# Fitting a nanobody to an arginine-rich helix-turn-helix protein

A surface crowded with arginines poses a chemical problem: each offers both a positive tip and a long stem to pack against. On this target, a helix-turn-helix domain-containing protein from Actinomycetes, they surrounded an exposed tryptophan and tyrosine, so a binder had to accommodate charge and aromatic rings together. All structures and binding effects described here were predicted, and none was measured.

Target sequence: MTQPNTDAPNANAAPEPPRLFTVTETSERLRVSRWQVYALINRRRLKTIRIGRRRLIAEPDLTALIKELRDEGESL

Starting nanobody: QVQLVESGGGLVQPGGSLRLSCAASGINGIIIEAGWYRQAPGKQRELVARSLIGRPPNYADSVKGRFTISRDNDKSTVYLQMNSLKPEDTAVYYCNIEYDDYDDDYEEDSWGQGTQVTVSS

Backbone model:
């Protein structure tokens, strides 16, 4: 009883690049200040990508942070 | 246009104290990092003290316990309190600020022109 491979995601398709957010966009999504976003970055809680003078946050990394913060809130 | 002006340097005897100031003007943004560097004659510029948003300050081993970096965000000013000064602390001290411009989210860094600190008996 095997599921046909045609039901699986196309493993050969190039993955779409992750969405990238600026520090301002990240602060808006988290509903915190830019200061707080930089605190998270500097505490190594939020990974970033640097392209020239712009610091960007990839969507998967923002999602992972939100999950981590949710988990911390549940432990109280 | 961001400008940094260091002040507070001078001539002091060993064991003395000085307080350096780095006043930033023209910042339309947030100061992410502030640092003090020094360069003695014939030597490479070295980090002395560093302040990052959300982290405790970081110091060169040679100044730990004697120097304290601090910030006054309302005045856009960074300080270096230097106590128990030694002849080895003689150098030009430079302020460096990395900031995020609110208008375009570009990170920029700026350097001051330096202030001379001389520790001599």
């Amino acid at each position: 009883m095997t599921q046909p491979n045609t039901d699986a995601p196309n493993a050969n398709a190039a993955p779409e690049p992750p969405r990238l957010f600026t520090v301002t966009e990240t602060s808006e999504r988290l509903r915190v200040s830019r200061w707080q976003v930089y605190a998270l970055i500097n505490r190594r809680r939020l990974k970033t990508i640097r392209i020239g003078r712009r610091r960007l946050i990839a969507e998967p990394d923002l999602t992972a942070l939100i999950k981590e913060l949710r988990d911390e809130g549940e432990s109280l | 246009q961001v400008q940094l002006v260091e002040s507070g340097g001078g001539l002091v005897q060993p064991g003395g104290s000085l307080r350096l100031s780095c006043a930033a003007s023209g910042i339309n943004g947030i100061i992410i990092e502030a640092g003090w560097y020094r360069q003695a004659p014939g030597k490479q510029r070295e980090l002395v003290a560093r302040s990052l948003i959300g982290r405790p300050p970081n110091y060169a081993d040679s100044v730990k316990g004697r120097f304290t970096i601090s910030r006054d965000n309302d005045k856009s000013t960074v300080y270096l309190q230097m106590n128990s000064l030694k002849p080895e602390d003689t150098a030009v001290y430079y302020c460096n600020i990395e900031y995020d411009d609110y208008d375009d989210d570009y990170e920029e860094d700026s350097w001051g022109q330096g202030t001379q600190v001389t520790v001599s008996s």

Numbering runs sequentially along each chain, without an antibody scheme. Initially, the nanobody's CDR1 and CDR2 loops lay against the target helix bearing R34, W35, Y38, A39, N42 and R43, while its acidic CDR3 also reached the target's R50, R53, R54 and R55. Every swap was made in the binder, and each mutant was compared with the parent sequence, the best design up to that point.

## 1. G54L and E107R

As long as G54L and E107R were included, the binder was predicted to fall far short of the parent sequence. No reliable pose emerged. In CDR3, E107 had formed salt bridges with the target's R50 and R55, which an arginine would probably repel. In CDR2, G54 had hydrogen-bonded through its backbone to target R43, where leucine may not have fitted. Both swaps were discarded.

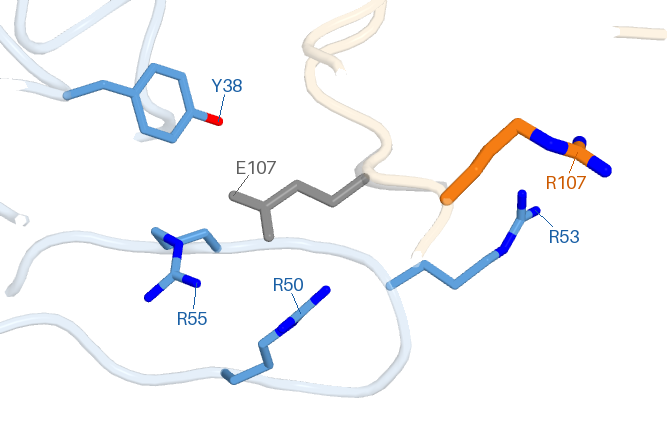
E107R near target Y38, R50, R53 and R55, with the old side chain gray, the new one orange and target residues blue. The close-ups each come from a single predicted structure, whose polar contacts are dashed; a bond that most other predictions lack is treated as absent in the text.

## 2. A34V, D100F and Y106D

A34V, D100F and Y106D presumably made the binder far inferior to the parent sequence in modelled binding. Binder D100 had a salt bridge to target R34 and a hydrogen bond to target Y38; phenylalanine offered only packing, against these and W35. In a changed pose, binder position 106 left target R53 and R54 to pair with R34. Binder position 34 made no lasting contact either way.

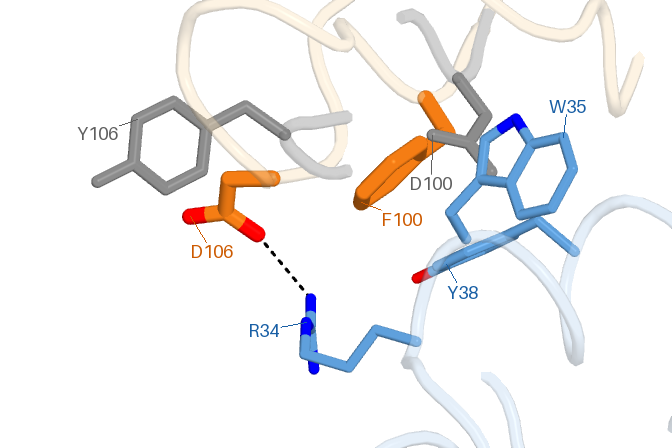
D100F and Y106D with target R34, W35 and Y38.

## 3. L52I, R55L and D105S

For predicted binding, L52I, R55L and D105S were together beneficial, and this mutant became the parent sequence. In CDR2, I52 still rested on target N42, and L55 on target N42 and R43, plausibly with less repulsion now that the binder's positive charge there was gone. Position 105 traded its bonds to target T24 and R34 for a backbone hydrogen bond with R53. Binder E98 gained a salt bridge to target R55 and binder D103 reached target T22, although binder Y102 lost target R34. No single swap could be credited.

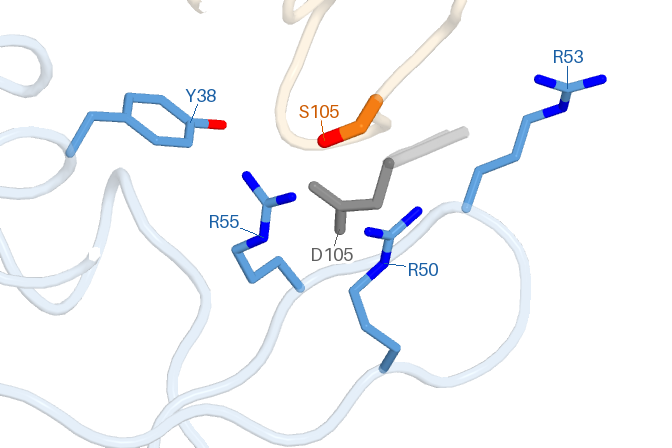
D105S with target Y38, R50, R53 and R55.

## 4. L55Y and D103M

The computed change in binding for L55Y and D103M was a large decrease, with no dependable pose. Binder D103 had hydrogen-bonded to target T22 and T24, a role that methionine's side chain fills poorly. Tyrosine may also have been too bulky for leucine's place against target N42 and R43.

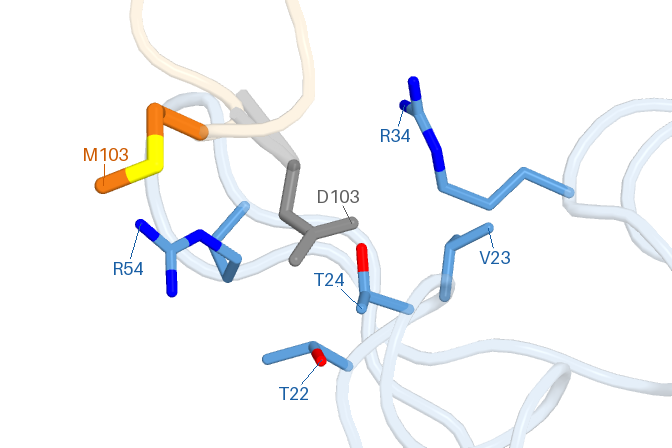
D103M with target T22, V23, T24, R34 and R54.

## 5. I32F and L55F

Per the model, I32F and L55F probably impaired recognition of the target severely. I32, in CDR1, had leaned on target Y38, and binder L55 on target N42 and R43. Rigid rings might have crowded the helix at either spot, but the mutant's placement was too uncertain to tell.

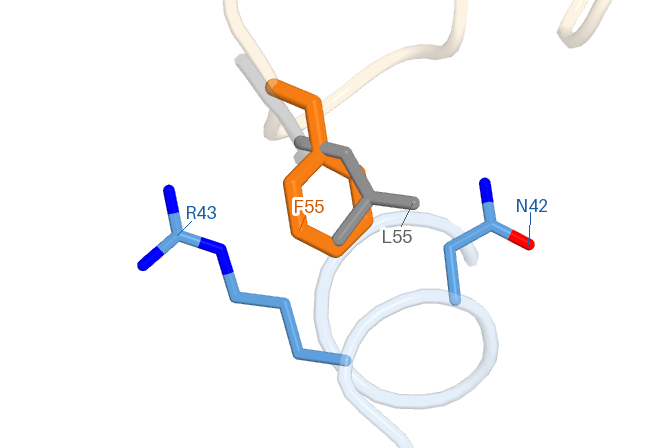
L55F beside target N42 and R43.

## 6. I53L, D103G and D104S

With I53L, D103G and D104S in place, the binder was expected to trail the parent sequence badly, and it found no convincing pose. Binder I53 had nestled against target W35, Y38 and A39; leucine has the same size but branches differently. The other swaps removed the acids that had bonded to target T22 and T24 and paired with target R54.

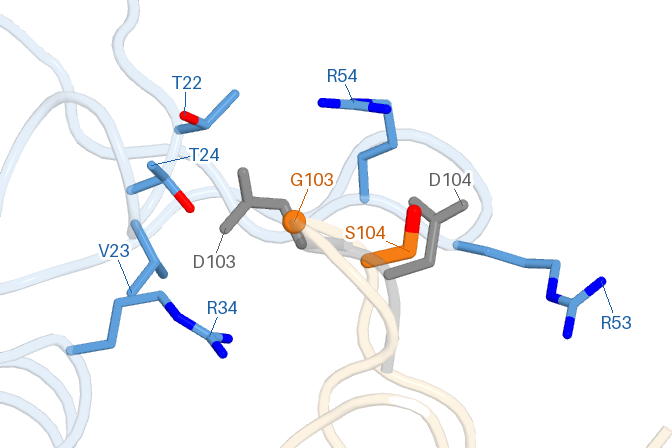
D103G and D104S with target T22, V23, T24, R34, R53 and R54.

## 7. I32W and D104Q

In predicted binding, I32W and D104Q left the mutant far inferior to the parent sequence. Tryptophan still met target Y38, but the pose shifted and binder I30 lost that ring, perhaps displaced by the extra bulk. Neutral Q104 only grazed target R54, where aspartate had made a salt bridge. New bonds from binder E107 to target Y38 and R50 evidently did not compensate.

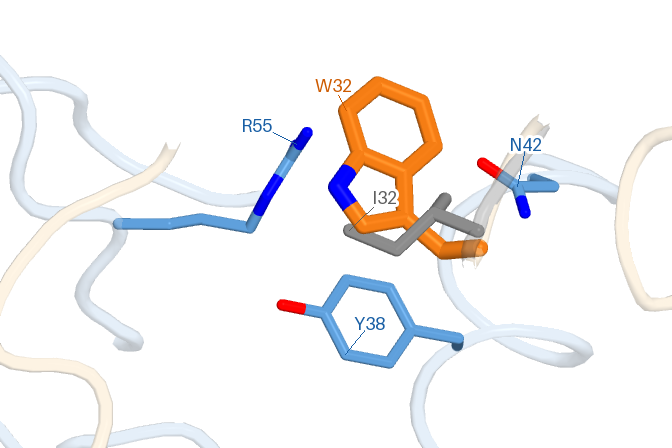
I32W with target Y38, N42 and R55.

## 8. G54I, D100T and D103T

G54I, D100T and D103T were predicted to be highly detrimental to binding, and no trustworthy pose remained. Threonine can hydrogen-bond, but it is shorter than aspartate and uncharged, so it could not reproduce binder D100's salt bridge to target R34 and may have missed binder D103's partners, target T22 and T24. Isoleucine added bulk where the glycine backbone had met target R43.

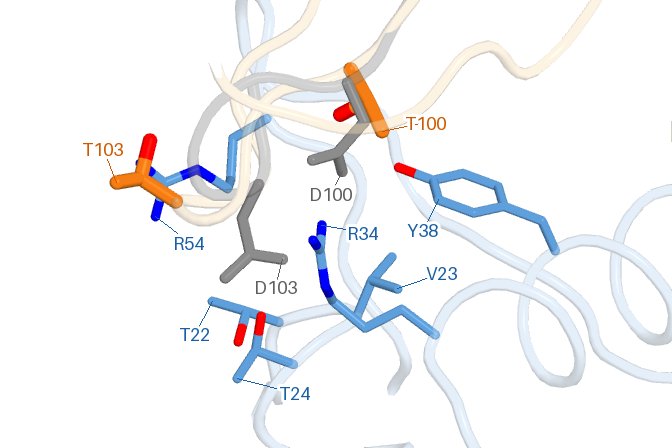
D103T and D100T with target T22, V23, T24, R34, Y38 and R54.

## 9. I32V and E98Y

For I32V and E98Y, the modelled effect on binding was a steep drop. Valine kept contact with target Y38, while tyrosine reduced a salt bridge with target R55 to a hydrogen bond. Binder I30 also lost target W35, and binder D103 and D104 lost packing on target R54 and R53. The interface seemed to loosen, though these modest changes did not fully explain so large a drop.

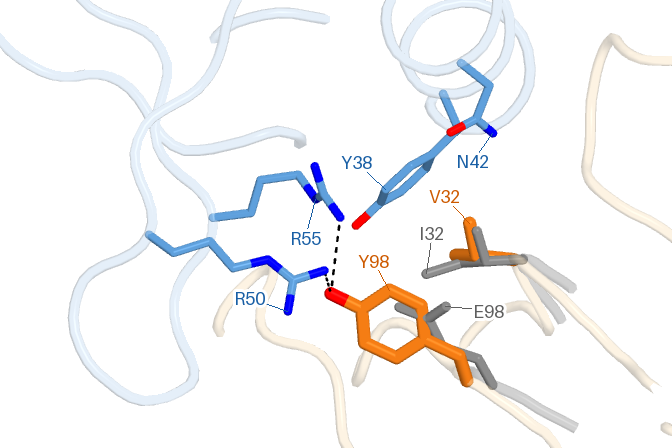
I32V and E98Y with target Y38, N42, R50 and R55.

## 10. I32L, I53F and D100E

According to the model, I32L, I53F and D100E probably did severe harm to target recognition, leaving the pose unresolved. All three original residues had touched target Y38. Leucine preserved hydrophobicity and glutamate preserved charge, but each altered the shape, and phenylalanine added volume. The fit around that ring may have been too exact for these changes.

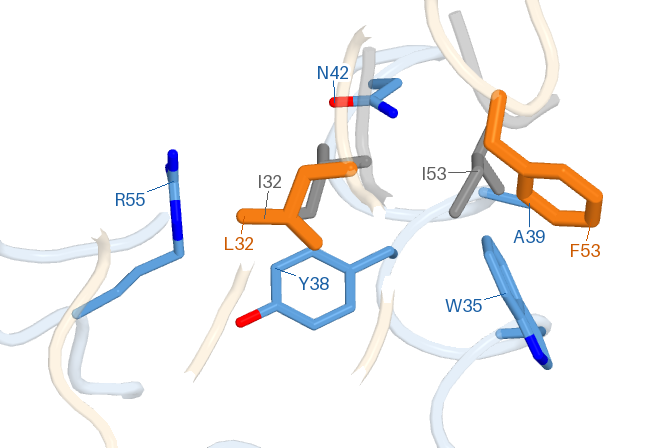
I53F and I32L with target W35, Y38, A39, N42 and R55.

## 11. Y106E and E108Y

Carrying Y106E and E108Y, the binder was predicted to outbind the parent sequence, and it took over that role. Binder Y106 had lain against target R53; glutamate touched both R53 and R54, bringing a complementary charge, though no salt bridge appeared. Binder E108 had no stable partner by then, whereas tyrosine packed against target R53, as aromatic rings often do with arginine.

Binder Y102 regained target R34, binder S105 met target T22, and binder E107 hydrogen-bonded to target Y38. Binder E98 lost its salt bridge and D103 its hold on target T22, suggesting that neither contact was indispensable.

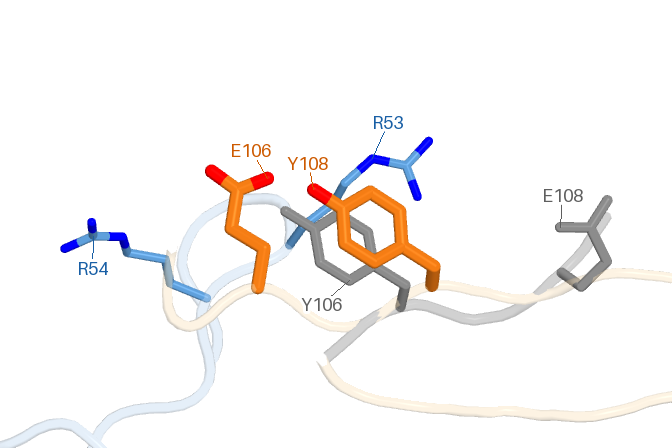
Y106E and E108Y beside target R53 and R54.

## 12. D100Y and S105D

Judged by computed binding, D100Y and S105D made the binder far inferior to the parent sequence. Tyrosine lay against target R34, W35 and Y38 but lacked aspartate's salt bridge and hydrogen bond. Binder position 105 left target T22 and paired with R34 in a different pose. As in mutant 2, an acid elsewhere in CDR3 apparently could not stand in for D100.

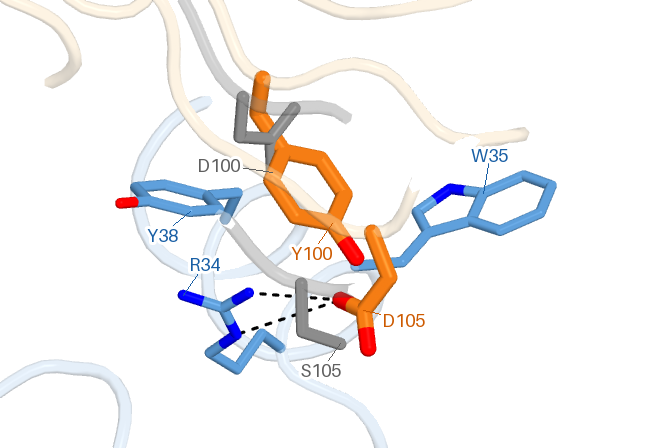
D100Y and S105D with target R34, W35 and Y38.

## 13. I30L and D100Y

For binding to the target, I30L and D100Y were expected to be strongly detrimental, and the mutant could not be placed reliably. I30, in CDR1, had spanned target R34, W35 and Y38. Reshaping it while removing the binder's neighboring acid probably disturbed that patch twice over.

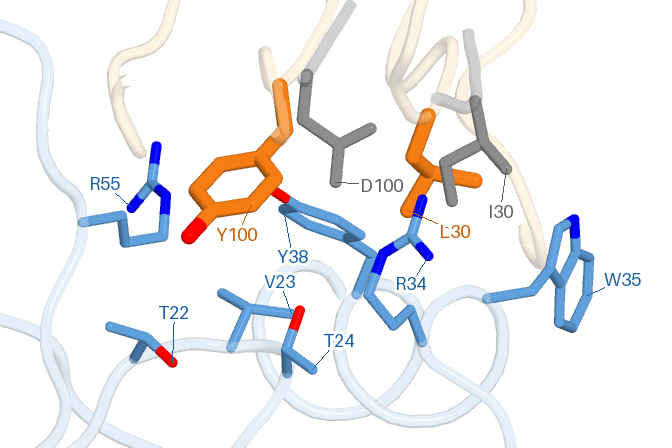
I30L and D100Y with target T22, V23, T24, R34, W35, Y38 and R55.

## 14. D104F and E106I

The predicted result of D104F and E106I was a decrease in binding. F104 kept the backbone hydrogen bond to target R54, and I106 kept the packing on target R53 and R54. However, two negative charges had vanished beside these arginines, plausibly weakening the attraction. Farther off, binder D100 lost its salt bridge to target R34, binder I30 its contact with that arginine, and binder E107 its packing on target Y38.

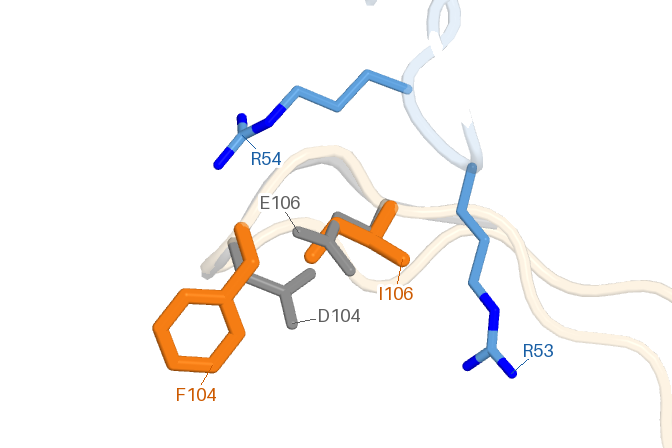
E106I and D104F beside target R53 and R54.

## 15. I30L, D100Y and S105D

In the model, I30L, D100Y and S105D probably weakened recognition greatly. The pose changed, and binder Y100 and D105 made the same contacts as in mutant 12. Binder L30 touched only target Y38, where isoleucine had also covered R34 and W35. Adding I30L thus offered no rescue, though its own cost remained unclear.

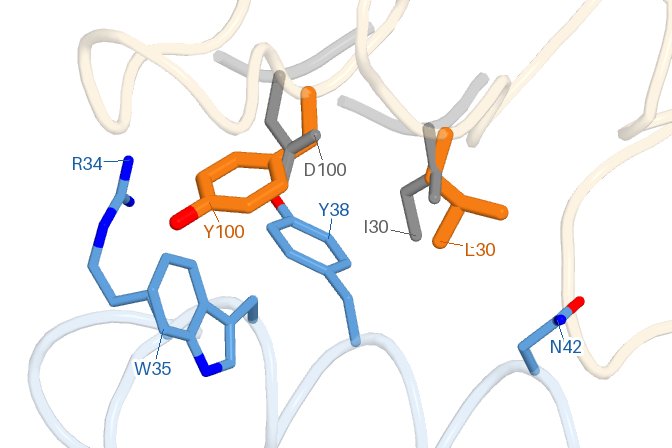
D100Y and I30L with target R34, W35, Y38 and N42.

## 16. P57I and D100Y

So long as it bore P57I and D100Y, the binder was predicted to underperform the parent sequence by a wide margin, without a credible pose. P57 had no persistent target contact, although proline may have stiffened CDR2. Losing binder D100's bonds to target R34 and Y38 was the more direct explanation, but was not isolated.

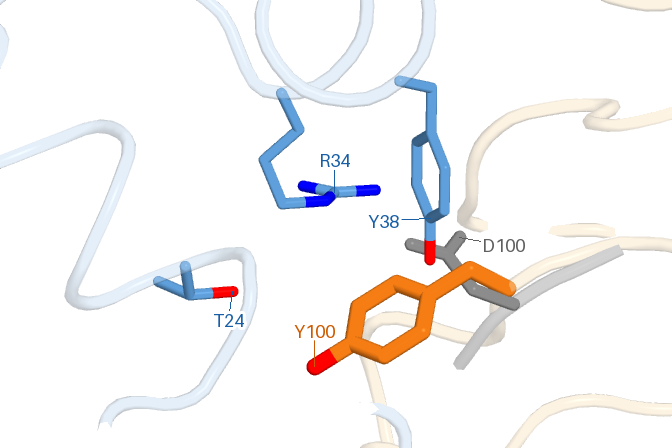
D100Y with target T24, R34 and Y38.

## 17. G29K, L55F and D100G

G29K, L55F and D100G presumably left the binder far below the parent sequence in predicted binding, with no settled pose. G29, in CDR1, had only brushed target R34. Lysine put a positive charge near that arginine just as D100G removed its acidic partner, and phenylalanine again enlarged the binder residue facing target N42 and R43.

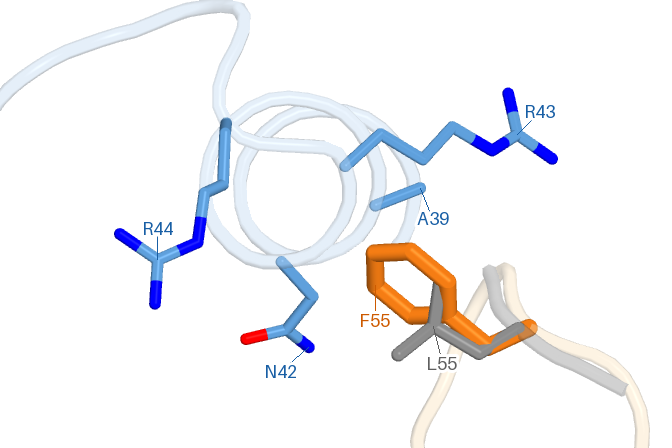
L55F with target A39, N42, R43 and R44.

## The final design and the target's preferences

Mutant 11 was the best overall, carrying L52I, R55L, D105S, Y106E and E108Y. It had a confidently modelled interface and was predicted to bind far better than the starting nanobody.

Final sequence: QVQLVESGGGLVQPGGSLRLSCAASGINGIIIEAGWYRQAPGKQRELVARSIIGLPPNYADSVKGRFTISRDNDKSTVYLQMNSLKPEDTAVYYCNIEYDDYDDSEEYDSWGQGTQVTVSS

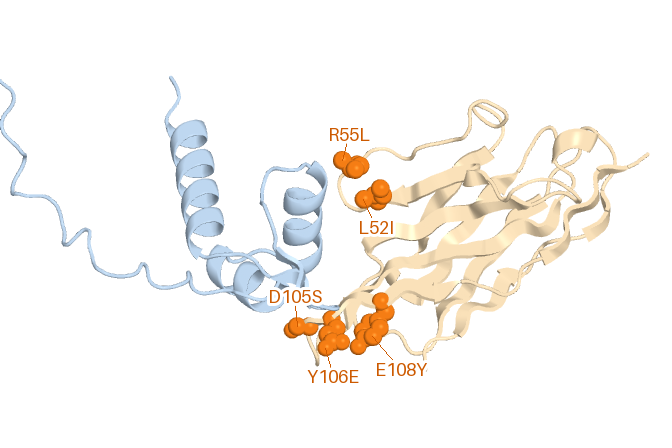
The whole final complex, with the target pale blue, the binder pale orange and side chains that differ from the start as orange spheres.

Because swaps always came in groups, each positional preference remained an inference. Along the target helix, the predictions favored compact aliphatic side chains: binder I30, I32 and I53 around target W35 and Y38, and binder I52 and L55 by target N42, with G54 presenting its backbone to target R43.

In CDR3, they favored well-placed acids: D100 bridging target R34 and Y38, E107 pairing with target R50 and R55, and D104 and E106 near target R54. Binder Y102 and Y108 supplied rings against target R34 and R53, and the small S105 sat against target T22.

The predictions argued against aromatics at binder positions 32, 53 and 55, bulk at 54, and positive charge facing the arginines. Most consistently, they favored keeping the binder's D100, since every mutant that replaced it, even with glutamate, was computed to bind far worse.